Mutating a minibinder against molybdenum cofactor guanylyltransferase

The target was molybdenum cofactor guanylyltransferase from Gammaproteobacteria.

Target sequence: MDSIIGVVLAGGESSRMGLDKAELPHPLNEKQTLLDHAMEILINCGCRKVVISGEKWDGIADQFNDKGPLAGIFSVSDAIAEEYFLFVPVDMPLLDPYLLQELVSAAEIGESVYFEETRLPALIRVNDQVKSYLSRVLSFDAEDRSMFTFYQAIGALPIACSQPEKLVNVNTPEDFQHLQVQQPLELDH

Starting binder: MSKEELKELLKRLARRRGPGYSSFRAFYLFYNIGYGSLPEDQQKEFRELLEEMKESGSPEELIEIMADFALKYPSFREALIKADERRRRERR

In silico complex, binder last:
Amino acid sequence: MDSIIGVVLAGGESSRMGLDKAELPHPLNEKQTLLDHAMEILINCGCRKVVISGEKWDGIADQFNDKGPLAGIFSVSDAIAEEYFLFVPVDMPLLDPYLLQELVSAAEIGESVYFEETRLPALIRVNDQVKSYLSRVLSFDAEDRSMFTFYQAIGALPIACSQPEKLVNVNTPEDFQHLQVQQPLELDH
Amino acid sequence: MSKEELKELLKRLARRRGPGYSSFRAFYLFYNIGYGSLPEDQQKEFRELLEEMKESGSPEELIEIMADFALKYPSFREALIKADERRRRERR
């Protein structure tokens, strides 16, 4: 997997609200932030580069303000002259390289693949047709910018995640506390 | 290029990571600078350094690890040199 760019989606609404989830400690390894975790799993999946979508941390900022995750997808794929991008949300602390490899393995059939349980993570082939679609829906106010409509438009293949419980998002300190109770620390120190 | 010169170059590249110097963030910077220029066997070796860095967490130890890798593998060393030259020109 030497042609895939790993991308952490770290921007968007929580960054604008002054809540910086990317800097929160990982609930199962407090030596890492959530951002560190997301970057690490992309490295361990073998991505050629790992980059951040967002205004902070030397990331790639959105070219379209307040237009959702498609703006991040477009802006990263416009800035990097590659076709294959593996997008990971920063707020999935249980996500691991083996689940990401499920997306990579499936891409041989459909070229763009996502977990049907969630819209992300996803492996997206961004060719000229996809760039044209993104440019159109981001340029006009009356467009549907949902991930579902995007995936339908580009022919992305939904697959079942082998461990969908690992696709949980964390948004609050209580979410972190629940994860620690329900997912006892598995790492021996 | 000496190990000491490489360590100073690496420190220059890692600067401006906020009020502190994070080992994880510096590692990702060095990864993005040089990983793609390495053949597959050296790429695997580079990824294994992440586990070593996780156990240490020390910025000083990260610089030591990266300098040793740069001494060993010319492609990584050249990528670091080019990145350092580019950043210094952009600051002018």

All structures and binding outcomes here were computational predictions, and none was measured in an experiment.

1. The first mutation was tyrosine 31 to tryptophan, in the binder's second helix. The tyrosine lay against target Ile43, Lys49 and Val50 and hydrogen-bonded to the Cys47 backbone. Placed in the starting sequence, the mutation shifted predicted binding unfavorably and was dropped. Tryptophan kept Ile43 but bonded to the Arg48 backbone instead, while binder Arg47 and Leu50 lost Ile43. The larger ring probably fitted less well.

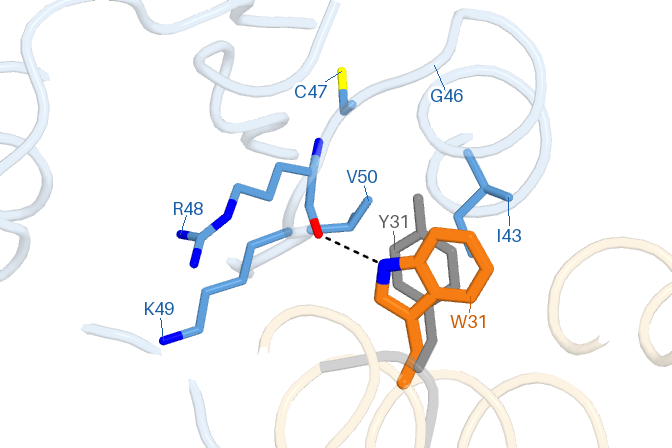
Tyrosine 31 to tryptophan, with the old side chain gray, the new one orange and target residues, including Ile43 and Cys47, blue. Only one of the repeated predictions is pictured each time, with dashes for its possible hydrogen bonds; some don't hold up in repeat predictions, and the text doesn't count them.

2. Arginine 25 to asparagine changed a helix 2 residue that formed salt bridges with target Glu23 and Asp36 and touched Leu35. When it was introduced, predicted binding weakened, so arginine stayed. Asparagine only grazed Asp36, presumably lacking the reach and charge to engage this acidic patch.

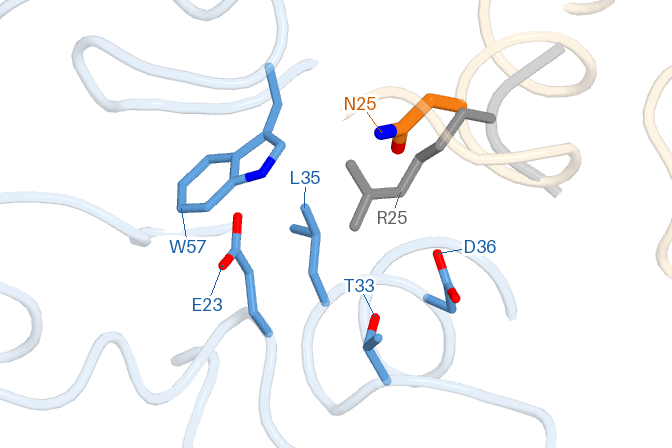
Arginine 25 to asparagine, near target Glu23, Leu35 and Asp36.

3. Lysine 54 to phenylalanine replaced a helix 3 residue that rested on target Glu40 and formed a salt bridge with it. Applied to the parent sequence, it strongly disfavored modelled binding and was discarded. The ring touched target Gln32 and Glu40, but losing the charge pair was likely costly. Binder Phe27 also left Ile43, and Tyr28 lost its bond to the Asp36 backbone.

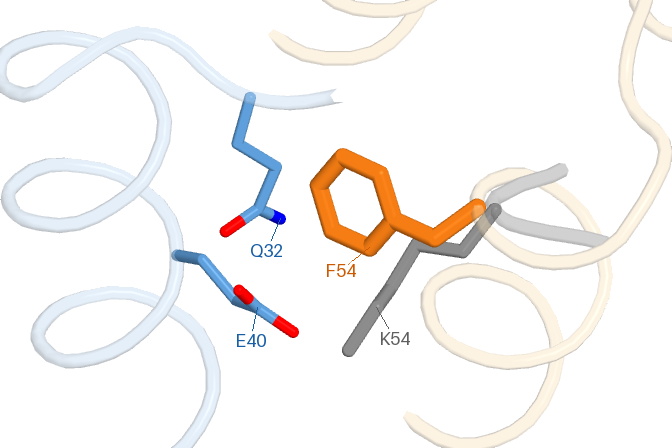
Lysine 54 to phenylalanine, with target Gln32 and Glu40.

4. Next came lysine 54 to tyrosine, at the same partner of target Glu40. Predicted binding was diminished, and lysine was retained. Tyrosine packed against and hydrogen-bonded to target Gln32, and binder Tyr28 gained a bond to the Glu40 backbone. However, binder Arg25 lost its Asp36 salt bridge and Phe27 lost Ile43. The hydroxyl may have softened the loss relative to phenylalanine, but neither ring supplied a positive charge.

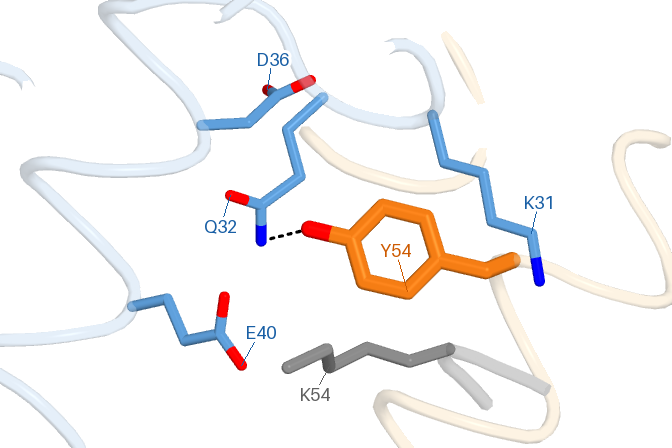
Lysine 54 to tyrosine, with target Gln32, Asp36 and Glu40.

5. Phenylalanine 27 to methionine altered a helix 2 contact with target Ile43. It shifted predicted binding sharply for the worse and was rejected. No reliable bound arrangement emerged, so there were no new contacts to interpret. A rigid ring may have supported this hydrophobic contact better than a flexible chain.

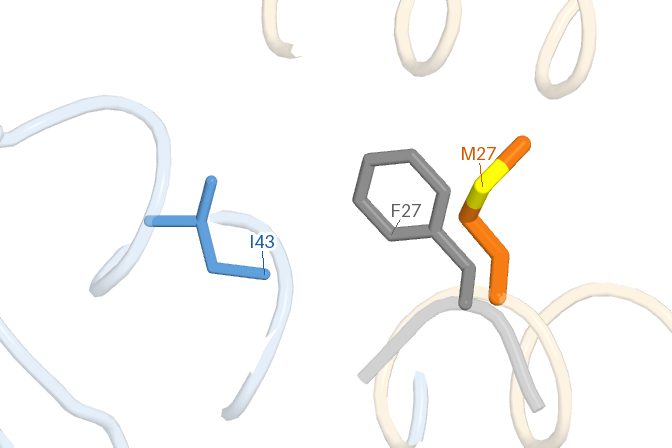
Phenylalanine 27 to methionine, beside target Ile43.

6. Tyrosine 35 to isoleucine swapped the helix 2 ring that lay against target Arg48. With it in the parent sequence, computed binding weakened, so it was set aside. Isoleucine hardly reached Arg48, and binder Tyr31 and Leu50 lost contact with Lys49 and Ile43, respectively. A flat aromatic face probably suited arginine better than a short, branched chain.

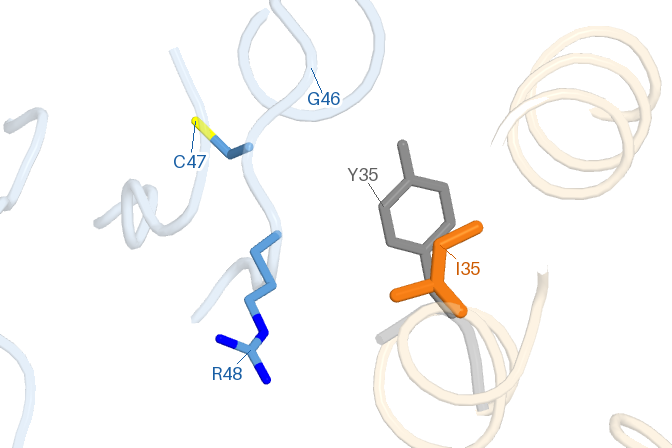
Tyrosine 35 to isoleucine, near target Gly46, Cys47 and Arg48.

7. Tyrosine 35 to leucine put another aliphatic residue in place of the ring on target Arg48. It heavily disfavored predicted binding, and tyrosine remained. The model could not place the binder with confidence. Both substitutions suggested that hydrophobicity alone was insufficient here, though why leucine fared worse was unclear.

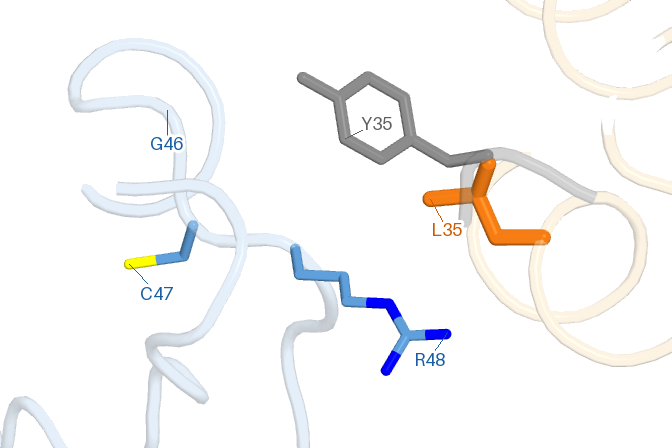
Leucine in place of tyrosine 35, alongside target Gly46, Cys47 and Arg48.

8. Asparagine 32 to histidine changed the helix 2 residue that hydrogen-bonded to the backbone of target Val50, in a strand. Modelled binding was greatly diminished, and the mutation was dropped. No dependable complex was obtained. Backbone hydrogen bonds need precise geometry, which the bulkier ring may not have matched.

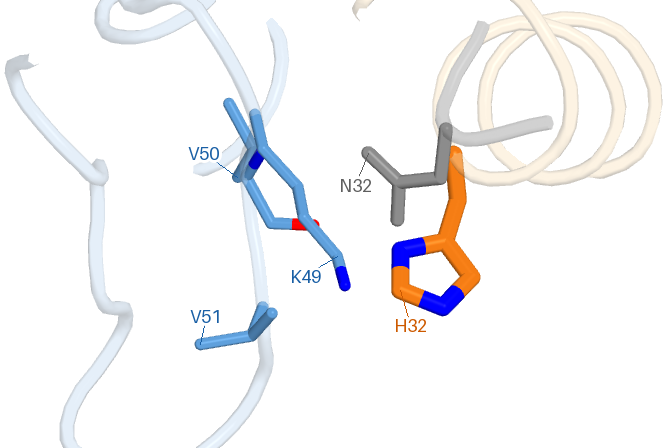
Asparagine 32 to histidine, by target Lys49, Val50 and Val51.

9. Leucine 50 to lysine put a charge in helix 3, where the leucine packed against target Glu40 and Ile43. This moved predicted binding far in the unfavorable direction and was not kept. The binder's position became uncertain. Despite the acid nearby, the site probably needed leucine's nonpolar surface.

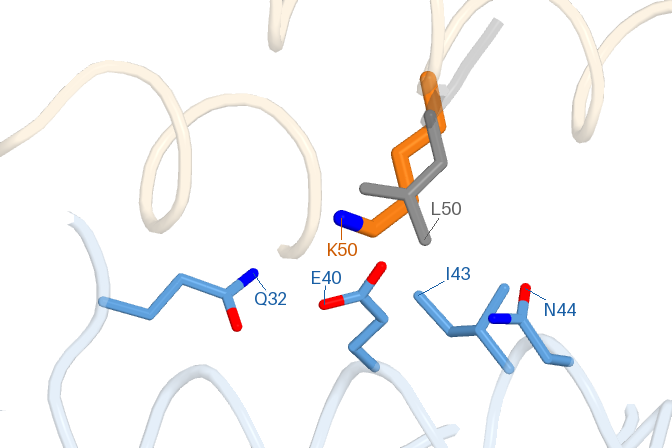
Leucine 50 to lysine, facing target Glu40, Ile43 and Asn44.

10. Leucine 50 to arginine tried a different base at that contact with target Glu40 and Ile43. Once it was introduced, predicted binding weakened, so leucine stayed. Arginine formed a salt bridge with Glu40, and the backbone of binder Gly36 bonded to target Arg48. However, leucine's packing disappeared, as did that of binder Lys54 on Glu40. The new polar contacts apparently did not repay those losses.

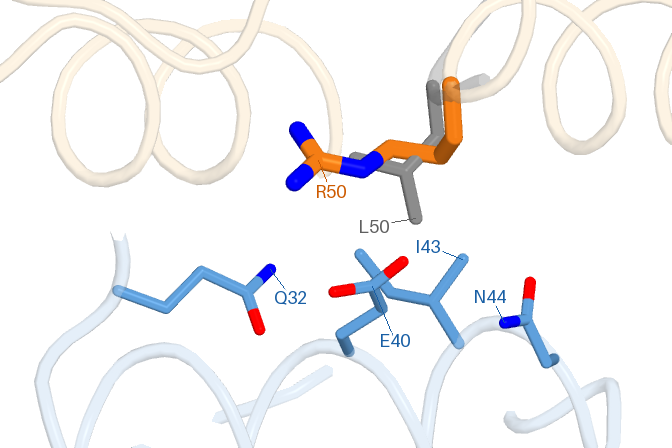
Leucine 50 to arginine, facing target Glu40, Ile43 and Asn44.

11. Glutamate 51 to glutamine changed a helix 3 residue whose negative charge sat close to target Glu40. Applied to the parent sequence, it favored predicted binding and was carried forward. Glutamine only brushed Glu40, and binder Arg25 lost its Leu35 contact and Asp36 salt bridge. The gain therefore most likely came from relieving charge repulsion with a neutral side chain of similar size.

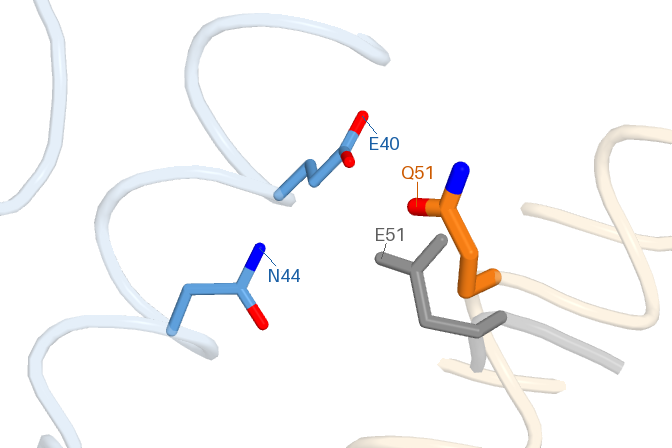
Glutamate 51 to glutamine, near target Glu40 and Asn44.

12. Glutamate 52 to arginine was examined in the parent sequence, now carrying Gln51. This helix 3 glutamate had no persistent target contact. Predicted binding was essentially unaffected, and the mutation was not adopted. Arginine found no steady partner either, although binder Asn32 gained packing on target Val50. Charge seemed to matter little this far from the target.

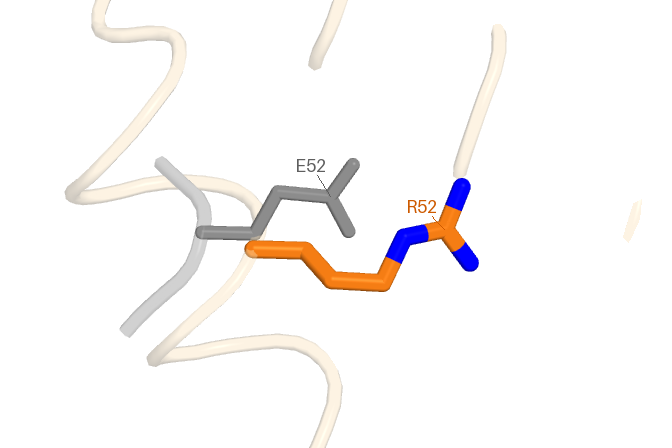
Glutamate 52 to arginine, with no target residue close enough to draw.

13. Tyrosine 28 to valine shrank a helix 2 residue that hydrogen-bonded to target Asp36, including its backbone, and packed on Met39 and Ile43. It shifted predicted binding very favorably and joined Gln51 in the parent sequence. Valine touched only Met39, while binder Phe24 moved off target Gln32 and onto Met39 and Glu40. Binder Arg25 and Tyr31 lost packing on Trp57 and Val50, respectively. The smaller residue may have let the helix settle better, outweighing the lost hydrogen bonds.

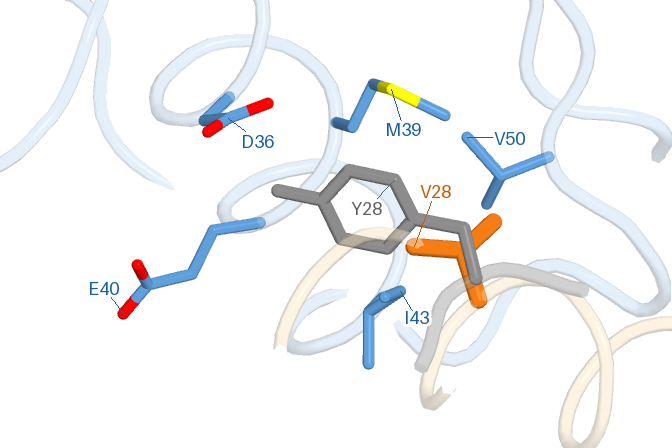
Tyrosine 28 to valine, among target Asp36, Met39, Glu40 and Ile43.

14. Tyrosine 31 to valine made the same substitution one turn along. In this parent sequence, the tyrosine touched target Ile43 and Cys47 and bonded to the Cys47 backbone. With valine introduced, computed binding weakened greatly, so tyrosine was retained. Only the Ile43 contact survived. Together with the tryptophan result, this suggested that the site needed tyrosine's particular length and hydroxyl.

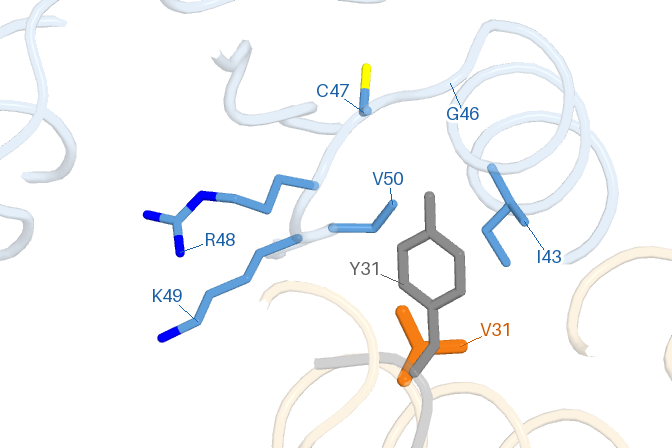
Tyrosine 31 to valine, with target Ile43, Cys47 and Lys49.

15. Asparagine 32 to aspartate charged a residue that now touched target Lys49 as well as bonding to the Val50 backbone. It strongly disfavored predicted binding and was discarded. Aspartate kept both interactions and added packing on Val50, so the contacts did not explain the result. Partly burying a charge without a salt bridge was one possible cost.

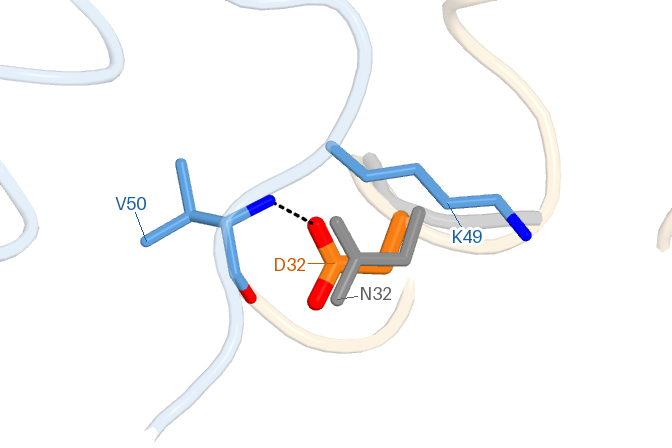
Asparagine 32 to aspartate, beside target Lys49 and Val50.

16. Here tyrosine 21 to glutamate was examined, at a binder loop position with no lasting target contact. Modelled binding was about the same, and the parent sequence stood. Glutamate also made no stable contact, suggesting that this position contributed little to the interface.

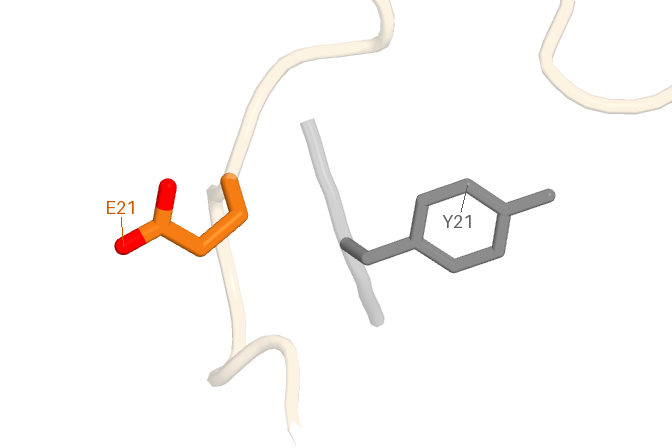
Tyrosine 21 to glutamate, with no target residue within drawing range.

17. Serine 22 to asparagine changed the neighboring loop residue, which also lacked a steady target contact. It left predicted binding roughly where it was and was not kept. Asparagine hydrogen-bonded to target Asp36, and binder Arg25 gained a salt bridge with Glu23. These polar contacts may have done little more than replace interactions with water.

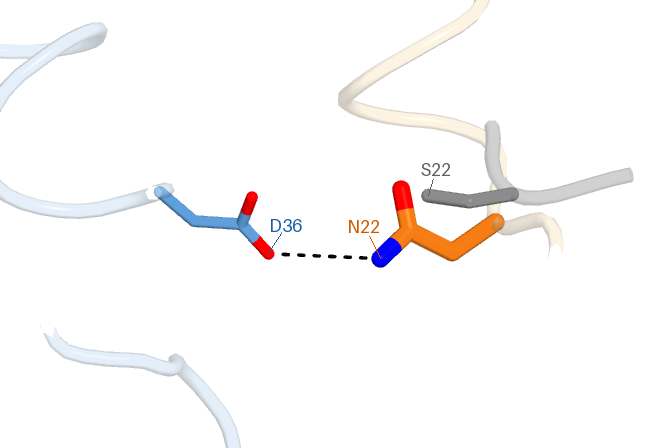
Serine 22 to asparagine, next to target Asp36.

The best design carried two mutations, glutamate 51 to glutamine and tyrosine 28 to valine. Its predicted binding was far better than that of the starting binder, and its interface was modelled with confidence.

Final binder: MSKEELKELLKRLARRRGPGYSSFRAFVLFYNIGYGSLPEDQQKEFRELLQEMKESGSPEELIEIMADFALKYPSFREALIKADERRRRERR

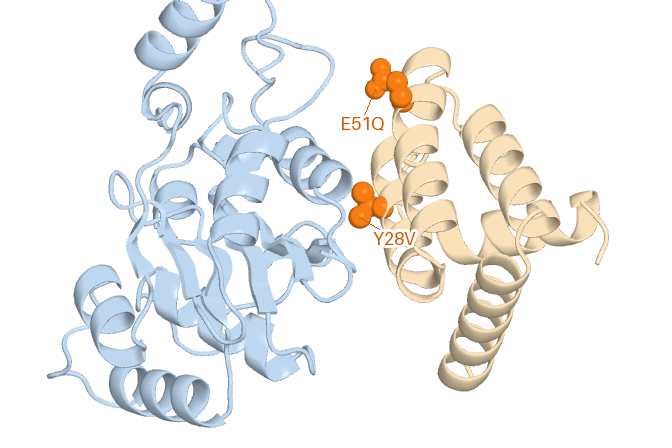
The whole final complex, with the target pale blue, the binder pale orange and the side chains that differ from the start as orange spheres.

Overall, the predictions favored nonpolar packing along the target helix bearing Met39 and Ile43. That meant a small residue such as valine at binder position 28, with Phe24 beside it covering target Asp36, Met39 and Glu40. Phenylalanine was preferred at 27, which shared Ile43 with binder Tyr31 and Arg47.

Along the adjoining target loop and strand, they favored tyrosine at binder position 31 for the Cys47 backbone, neutral asparagine at 32 for the Val50 backbone, and an aromatic ring at 35 against Gly46 and Arg48. Around target Glu40, the preferred binder residues were leucine at 50, neutral glutamine at 51 and positively charged lysine at 54. Arginine beat asparagine at 25 in the starting binder, though it ended up bonded to the target's Trp57 backbone instead of the acidic patch.

The predictions argued against an acid at binder positions 32 or 51, a base at 50, and tyrosine's bulk at 28. They also disfavored histidine at 32, resizing Tyr31, removing the rings at 27 or 35, and trading Lys54 for an aromatic residue. The mutations tried at 21, 22 and 52 made little predicted difference.